Substitutions in an antibody Fv against a Prevotellaceae acyl carrier protein

Target acyl carrier protein: MERKELTEKVKECIKSSLSDVKAVDELNDDTPLIAEDGETGLFDNSLCVLEVTSGLVTEFEVDPAIFKKESFKNVATLVDTIEEALGKK

Starting Fv: VH: QVQLQQPGTELVKPGASVKLSCKASGYDDDKYMNHWVKQRPGQGLEWIGHILPFIDFENYNEKFKRMATLTVDKSSSTAYMQLSSLTSEDSAVYYCARWIIIHRKIDDYWGQGTSVTVSS VL: EIQMTQTTSSLSASLGDRVTISCRASQDIRDRLNWYQQKPDGTVKLLIYYASSLLSGVPSRFSGSGSGTDYSLTISNLEQEDIATYFCQQIRFLVYTFGGGTKLEIK

Structure prediction before any mutation:
Amino acid sequence: MERKELTEKVKECIKSSLSDVKAVDELNDDTPLIAEDGETGLFDNSLCVLEVTSGLVTEFEVDPAIFKKESFKNVATLVDTIEEALGKK
Amino acid sequence: QVQLQQPGTELVKPGASVKLSCKASGYDDDKYMNHWVKQRPGQGLEWIGHILPFIDFENYNEKFKRMATLTVDKSSSTAYMQLSSLTSEDSAVYYCARWIIIHRKIDDYWGQGTSVTVSS
Amino acid sequence: EIQMTQTTSSLSASLGDRVTISCRASQDIRDRLNWYQQKPDGTVKLLIYYASSLLSGVPSRFSGSGSGTDYSLTISNLEQEDIATYFCQQIRFLVYTFGGGTKLEIK
């Protein structure tokens, strides 16, 4: 799977997994997810983290243990984490 | 059906530590978050912290940050909370709870609580 | 730290009544608010998350509303099994806070 296609699938999974986020028309590779201040990222509470992680595990059939704190810096780092896991098969 | 099993009582001396257990049974989804909640007799609920066991994601109420440590043993499906340097103000019921995502909806499960008594 | 205030600590109502329990946050919590029920025997369950999303198996007579700093739980057509203490909880940010609770009694 090409990186561009994977990125779009991850963005769609984020949108469909969040129960309370208004439609986000545009997610960029550098959109912050869990921000250091706990406020400026897209995932502004721990339920968001649970919802998206659960959706990604289901969508991509990956082990949840692949996700690290640094995976959630921004969209690009999250895609990196999943791309690495899919490549190890 | 998911059930969270906690011991009913713990008797502890002042200044000691206790490690409270919360064993999950009935099929577990590996996509969950464990919470711990304190309730003193006749008082309201007080959130202690939570943990997502598959990532490095733990958050604590500042009041409990120096005395509580949350861990999970995935192989036994058991969550733990260690409380240290206990005083009589720590005598309370301690609940564990779990949020699980099933079909993009949250499910909620609670243990029955452990009654901790701190006395000399 | 975000403080959650339930001004009414105890409330009496009759069967069949419509009851509203209020919860106020010390700052905007963007609908990141839960409602819990604790029965007299100590049993706790989540009723509503994100201010208005009802959990599966919770009766439709329960509803949540509000925004910003002001939130409400409404119980329509009050039933005997609704005797409980109701807690709000903010889940904005990564650190959660409960309100003080509102004890509901049937008179």

Heavy- and light-chain residues carry the prefixes H: and L:, with sequential numbering along each chain. Target residues have no prefix.

The site centred on the target helix carrying S46, L47, V49, L50, E51, T53, S54 and V57. The heavy chain covered much of this helix and reached S16, P64 and F67. The light chain met L47 and the polar loop residues D20, D44 and N45.

All structures and effects on binding were computed, and none was measured. Each candidate was built on the best design so far, called the parent.

1. With the starting Fv as the baseline, H:F54H left predicted affinity about level. In CDR-H2, the phenylalanine had packed against T53 and P64, while the smaller, more polar histidine kept only T53. The P64 contact appeared dispensable. The substitution was not kept.

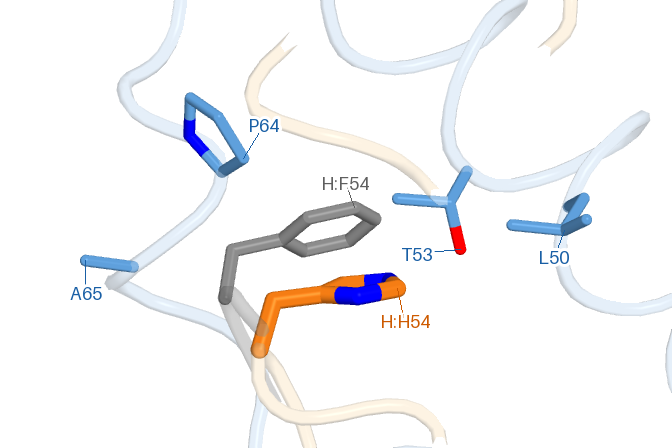
H:F54H near T53 and P64, with the old side chain gray, the new one orange and target residues blue. Each close-up shows one of several predicted models, with close polar atoms joined by dashes; a bond that most other predictions lack is treated as absent in the text.

2. H:F57I and H:I101V together produced tighter predicted binding. In CDR-H2, H:F57 had rested on I34, S46 and V49, whereas isoleucine made no steady contact. In CDR-H3, the shorter valine kept L50 and E51 and added S54. Elsewhere, L:Y96 gained a hydrogen bond to the S46 backbone. Smaller side chains may have let the Fv settle better on the helix, though neither substitution was tested alone. This candidate became the parent.

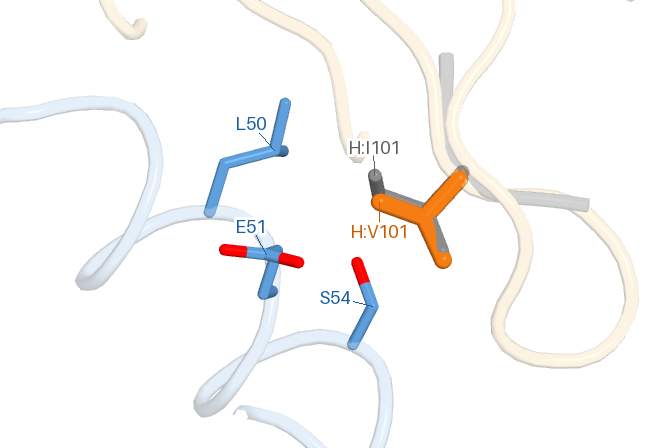
H:I101V beside L50, E51 and S54.

3. Carrying H:R104Q and L:F93G, the Fv was essentially unchanged in modelled binding. The CDR-H3 arginine's hydrogen bond to S16 and salt bridge with E59 gave way to packing and a backbone hydrogen bond at E51. In CDR-L3, glycine traded packing on E39 for a backbone-to-backbone bond with D44. Gains may have offset losses, and the parent stayed.

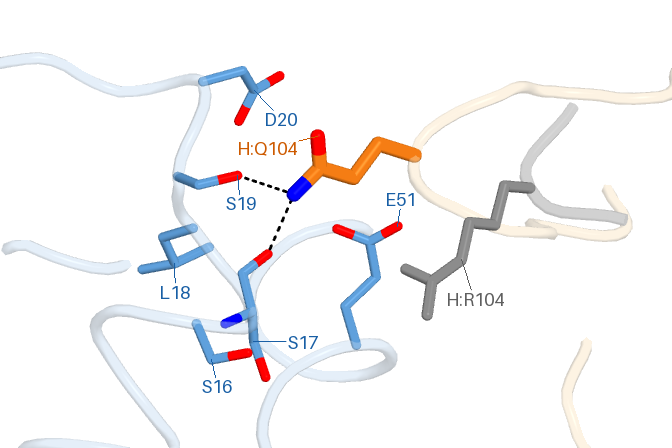
H:R104Q near S16 and E51, with the old binder laid onto the new pose.

4. Judged against the parent, the L:R32Y candidate's predicted hold was neither firmer nor looser. This CDR-L1 position lost its salt bridge with D44, and tyrosine only grazed V21 and N45. The pose shifted, bringing H:M33 onto L47 and H:L52 onto S46 and L50, which may have compensated. The substitution was set aside.

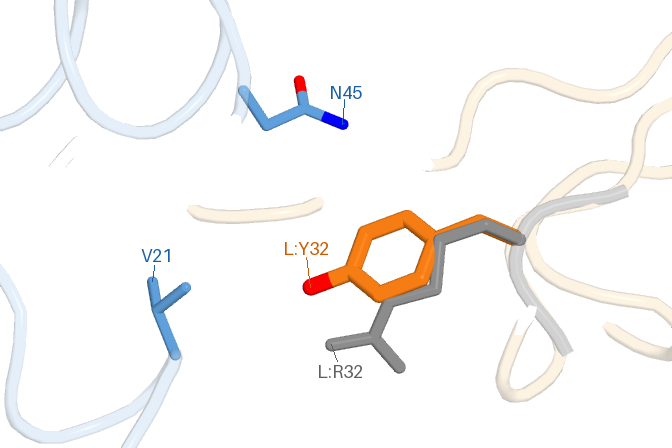
L:R32Y near V21 and N45, with the old binder laid onto the new pose.

5. H:Y32R with L:I91V was predicted to bind more weakly than the parent. Position H:32, in CDR-H1, hardly reached L50 with either residue. In CDR-L3, L:I91 had packed against N45 and L47, but valine merely brushed D44 and N45. Lost hydrophobic cover on L47 was a plausible cause, although the pairing left this open.

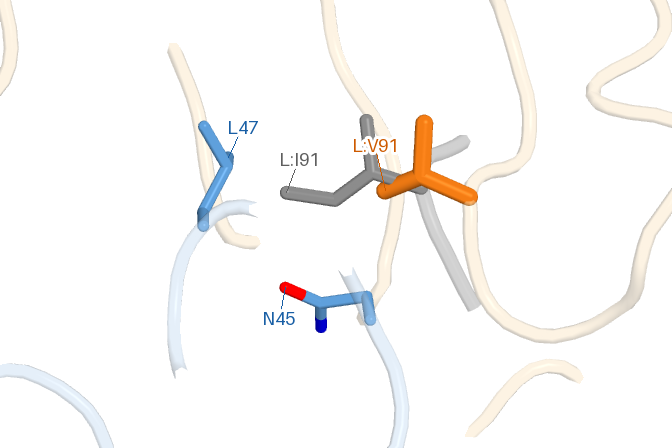
L:I91V beside N45 and L47.

6. The computed effect of H:Y32A was neutral. Alanine, like tyrosine, lay at the fringe of L50, so the ring seemed to contribute little directly. A few nearby contacts lapsed, including the H:H50 hydrogen bond to S46, without evident cost. The parent was retained.

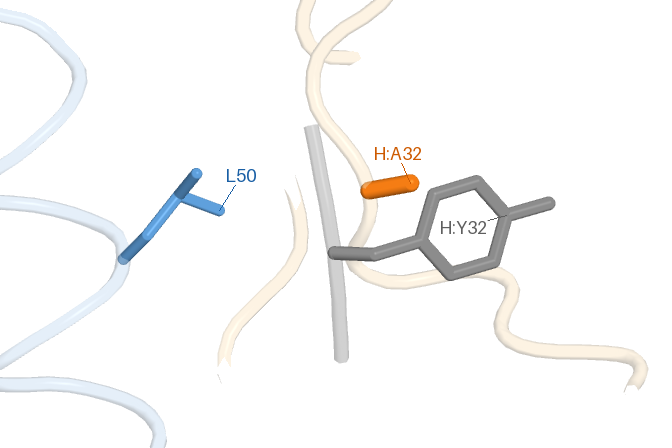
H:Y32A near L50.

7. Relative to the parent, L:R32Y with L:Y96N lowered predicted affinity. In a shifted pose, L:Y32 replaced the D44 salt bridge with a hydrogen bond to the V21 backbone and packing on L47. In CDR-L3, the short asparagine lost the bond L:Y96 had made to the S46 backbone. Since L:R32Y alone had been neutral, the result pointed to L:Y96N, at least in this combination.

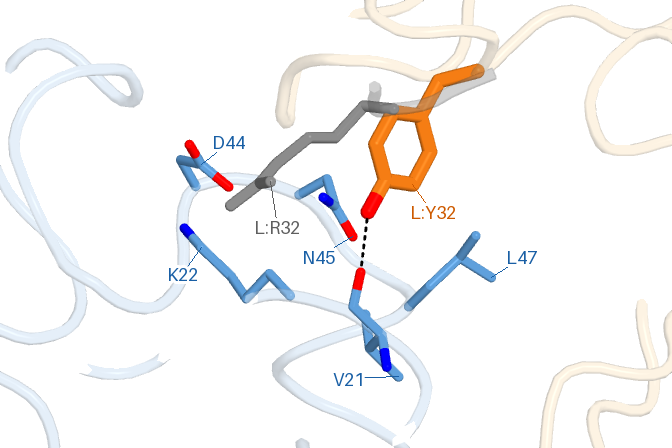
L:R32Y among V21, D44, N45 and L47.

8. L:R32Q and L:Y96T produced much weaker modelled binding. Glutamine hydrogen-bonded to N45 in place of the D44 salt bridge, and threonine made no steady contact. The reach of L:Y96 to the start of the helix had again gone, but the two losses could not be weighed separately.

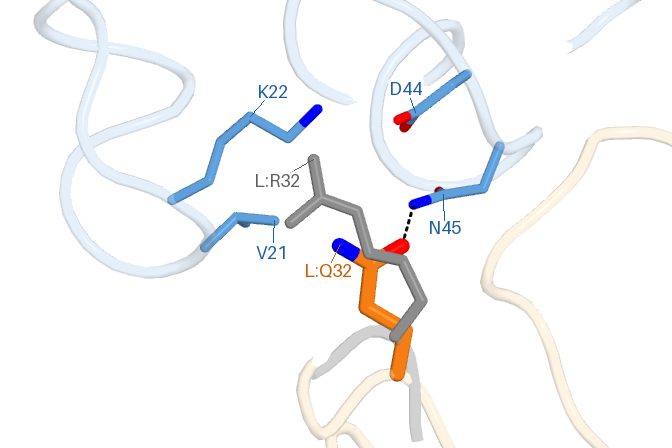
L:R32Q near D44 and N45.

9. Carrying H:K31R and L:Y50W, the Fv was severely impaired in predicted binding. The CDR-H1 arginine kept V57 and exchanged S54 for T53 and P64. In CDR-L2, L:Y50 had packed against D20, V21, L47 and E51 and hydrogen-bonded to E51, whereas tryptophan touched only V21 and C48. The bulkier ring, lacking the hydroxyl, was the likelier cause, though it was not isolated.

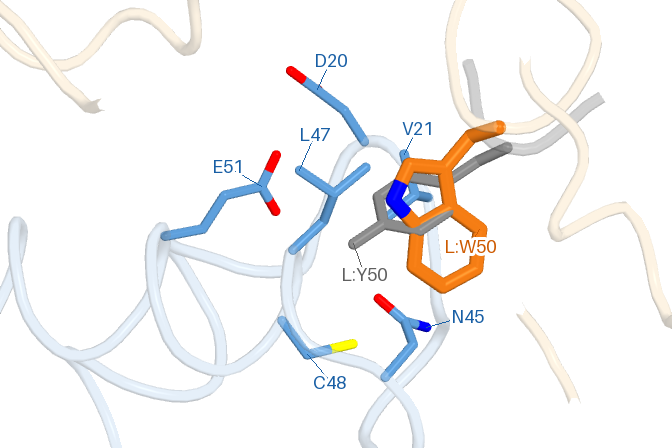
L:Y50W among D20, V21, L47, C48 and E51.

10. Against the parent, the L:R32S candidate's computed hold was far looser. Serine lost the D44 salt bridge and scarcely reached N45. Tyrosine had given up the same bridge without penalty, so charge alone did not explain the drop. The position seemed to need a side chain large enough to fill the space beside these loops.

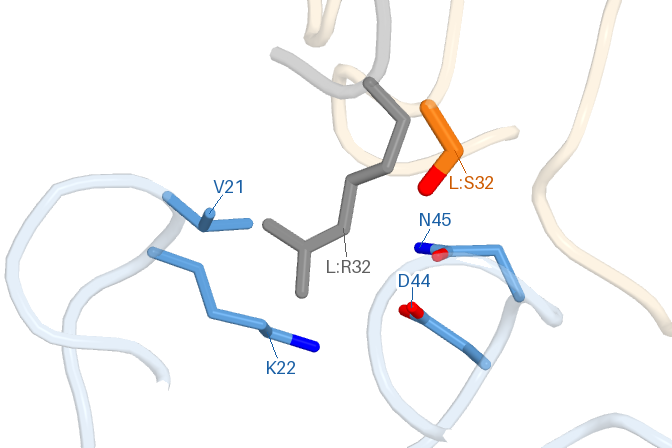
L:R32S near D44 and N45.

11. H:W99M and the parent were roughly equivalent in predicted binding. The CDR-H3 tryptophan had packed on L47, while methionine only skimmed L47 and L50. A flexible hydrophobic side chain apparently sufficed, but it offered no advantage and was not carried forward.

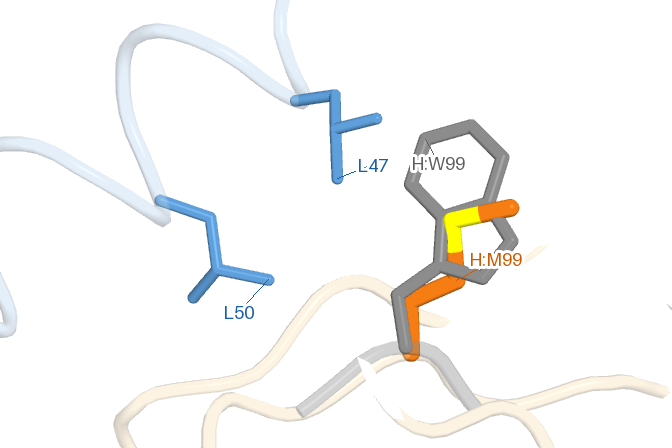
H:W99M beside L47 and L50.

12. The predicted effect of H:L52G was strongly negative. This CDR-H2 leucine had packed against V49, and with glycine the complex could not be modelled with confidence. Removing the side chain may have opened a gap over the helix, loosened the loop, or both.

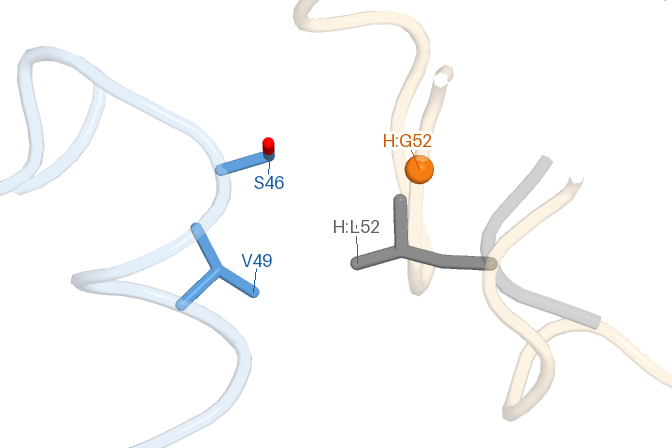
H:L52G near S46 and V49.

13. From the parent's baseline, H:Y32H with H:R104S reduced predicted affinity. Histidine remained marginal to L50. Serine gave up the arginine's links to S16 and E59 and made only glancing contact with E51. The tolerance of alanine at H:32 made the short serine the stronger suspect, without ruling out the histidine.

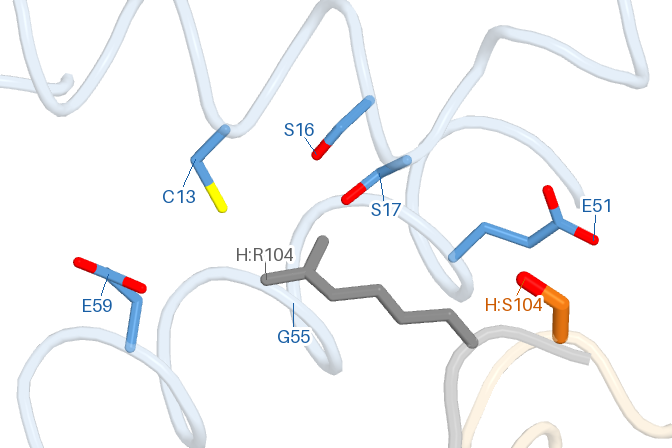
H:R104S near S16, E51 and E59.

14. H:R104L produced essentially unaltered modelled binding. Leucine also lost the S16 and E59 interactions, but it packed on S17 and its backbone hydrogen-bonded to S54. The positive charge therefore appeared unnecessary when the replacement made contacts of its own. The parent stayed.

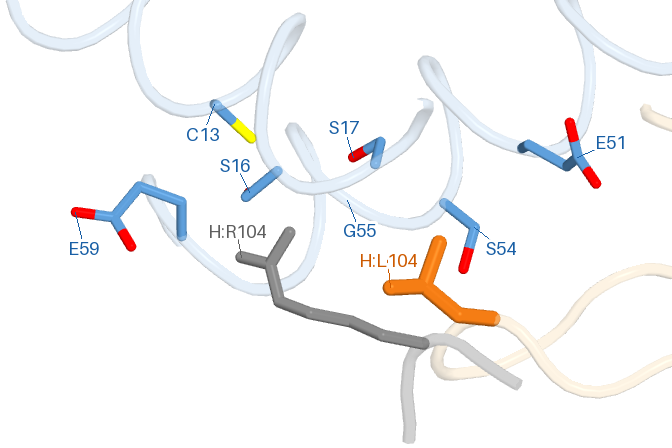
H:R104L among S16, S17, S54 and E59.

15. Carrying H:R104T and L:S53R, the Fv was impaired in computed binding. Threonine lost S16 and E59 and only just reached S54. In CDR-L2, arginine exchanged the serine's packing on D20 for a hydrogen bond to S19. The result fitted a preference for longer side chains at H:104, although both short replacements had come with a second substitution.

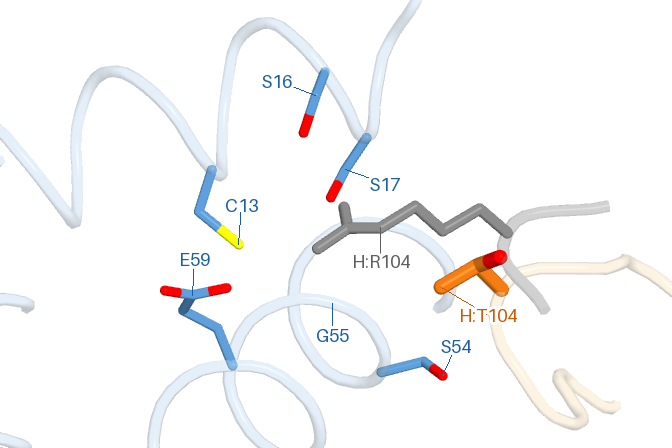
H:R104T near S16, S54 and E59.

16. Compared with the parent, H:Y32I with L:I91T gave a far looser predicted hold. H:32 again stayed at the edge of L50. Threonine, like valine before it, lost the packing on N45 and L47 and only brushed D44 and N45. A smaller, polar residue probably suited L47 poorly, but a share for H:Y32I could not be excluded.

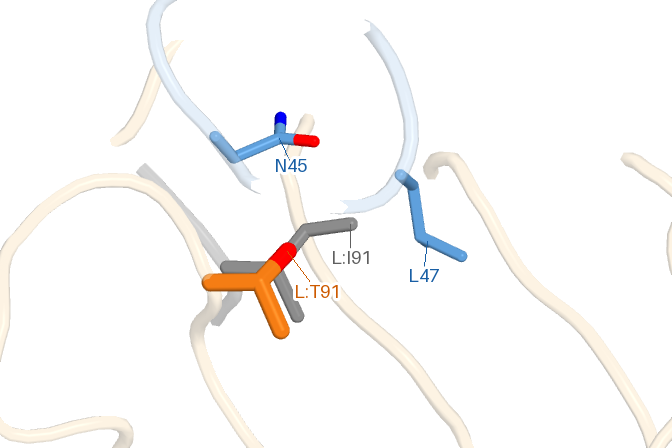
L:I91T beside N45 and L47.

17. H:V101I with L:I91R was predicted to be far weaker than the parent. The original residues had packed on L50, E51 and S54, and on N45 and L47, respectively. The candidate yielded no reliable pose. Isoleucine at H:101 had been accommodated in the starting Fv, so suspicion fell mainly on the long, charged arginine beside L47.

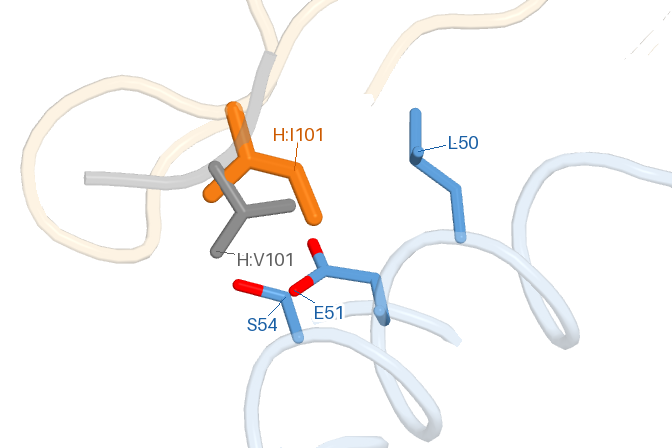
H:V101I near L50, E51 and S54.

18. The effect of L:L94D on predicted binding was positive. This CDR-L3 leucine had no steady contact in the parent. Aspartate packed against N45 and S46 and hydrogen-bonded to both the side chain and backbone of S46. A carboxylate suits the start of a helix, where backbone amides lack partners, which may explain the gain. The pose shifted, bringing H:M33 onto L47, H:L52 onto S46 and H:I55 onto K69, while H:F54 left P64. This candidate became the parent.

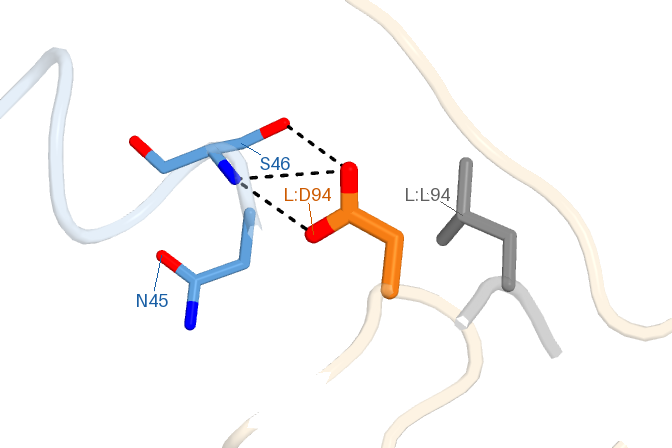
L:L94D beside N45 and S46.

The best design carried H:F57I, H:I101V and L:L94D. It had a confidently modelled interface and was predicted to bind far better than the starting Fv.

Final Fv: VH: QVQLQQPGTELVKPGASVKLSCKASGYDDDKYMNHWVKQRPGQGLEWIGHILPFIDIENYNEKFKRMATLTVDKSSSTAYMQLSSLTSEDSAVYYCARWIVIHRKIDDYWGQGTSVTVSS VL: EIQMTQTTSSLSASLGDRVTISCRASQDIRDRLNWYQQKPDGTVKLLIYYASSLLSGVPSRFSGSGSGTDYSLTISNLEQEDIATYFCQQIRFDVYTFGGGTKLEIK

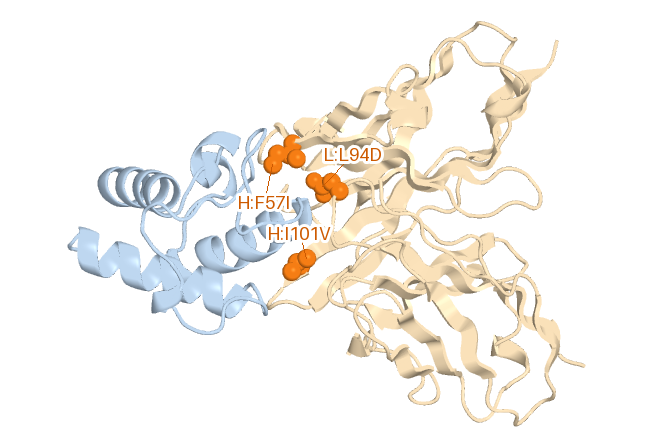
The final complex, with the target pale blue, the binder pale orange and side chains that differ from the start as orange spheres.

The predictions favored polar partners around N45 and S46, with hydrophobic cover along the helix that follows. Aspartate at L:94 was the only substitution to improve predicted binding by itself. Tyrosine at L:96 reached the backbone at the start of the same helix, and isoleucine at H:57 with valine at H:101 was preferred to the bulkier starting pair. The results also supported keeping leucine at H:52 and, on evidence from paired substitutions only, isoleucine at L:91 and tyrosine at L:50. Arginines at L:30, L:32 and L:92 met the acidic D20 and D44 in the final model, although tyrosine could stand in at L:32.

The predictions disfavored glycine at H:52 and serine at L:32. Less directly, they argued against short side chains at L:96 and H:104, smaller or charged ones at L:91, and tryptophan at L:50. H:F54H, H:Y32A, H:W99M and H:R104L were each tolerated without predicted gain.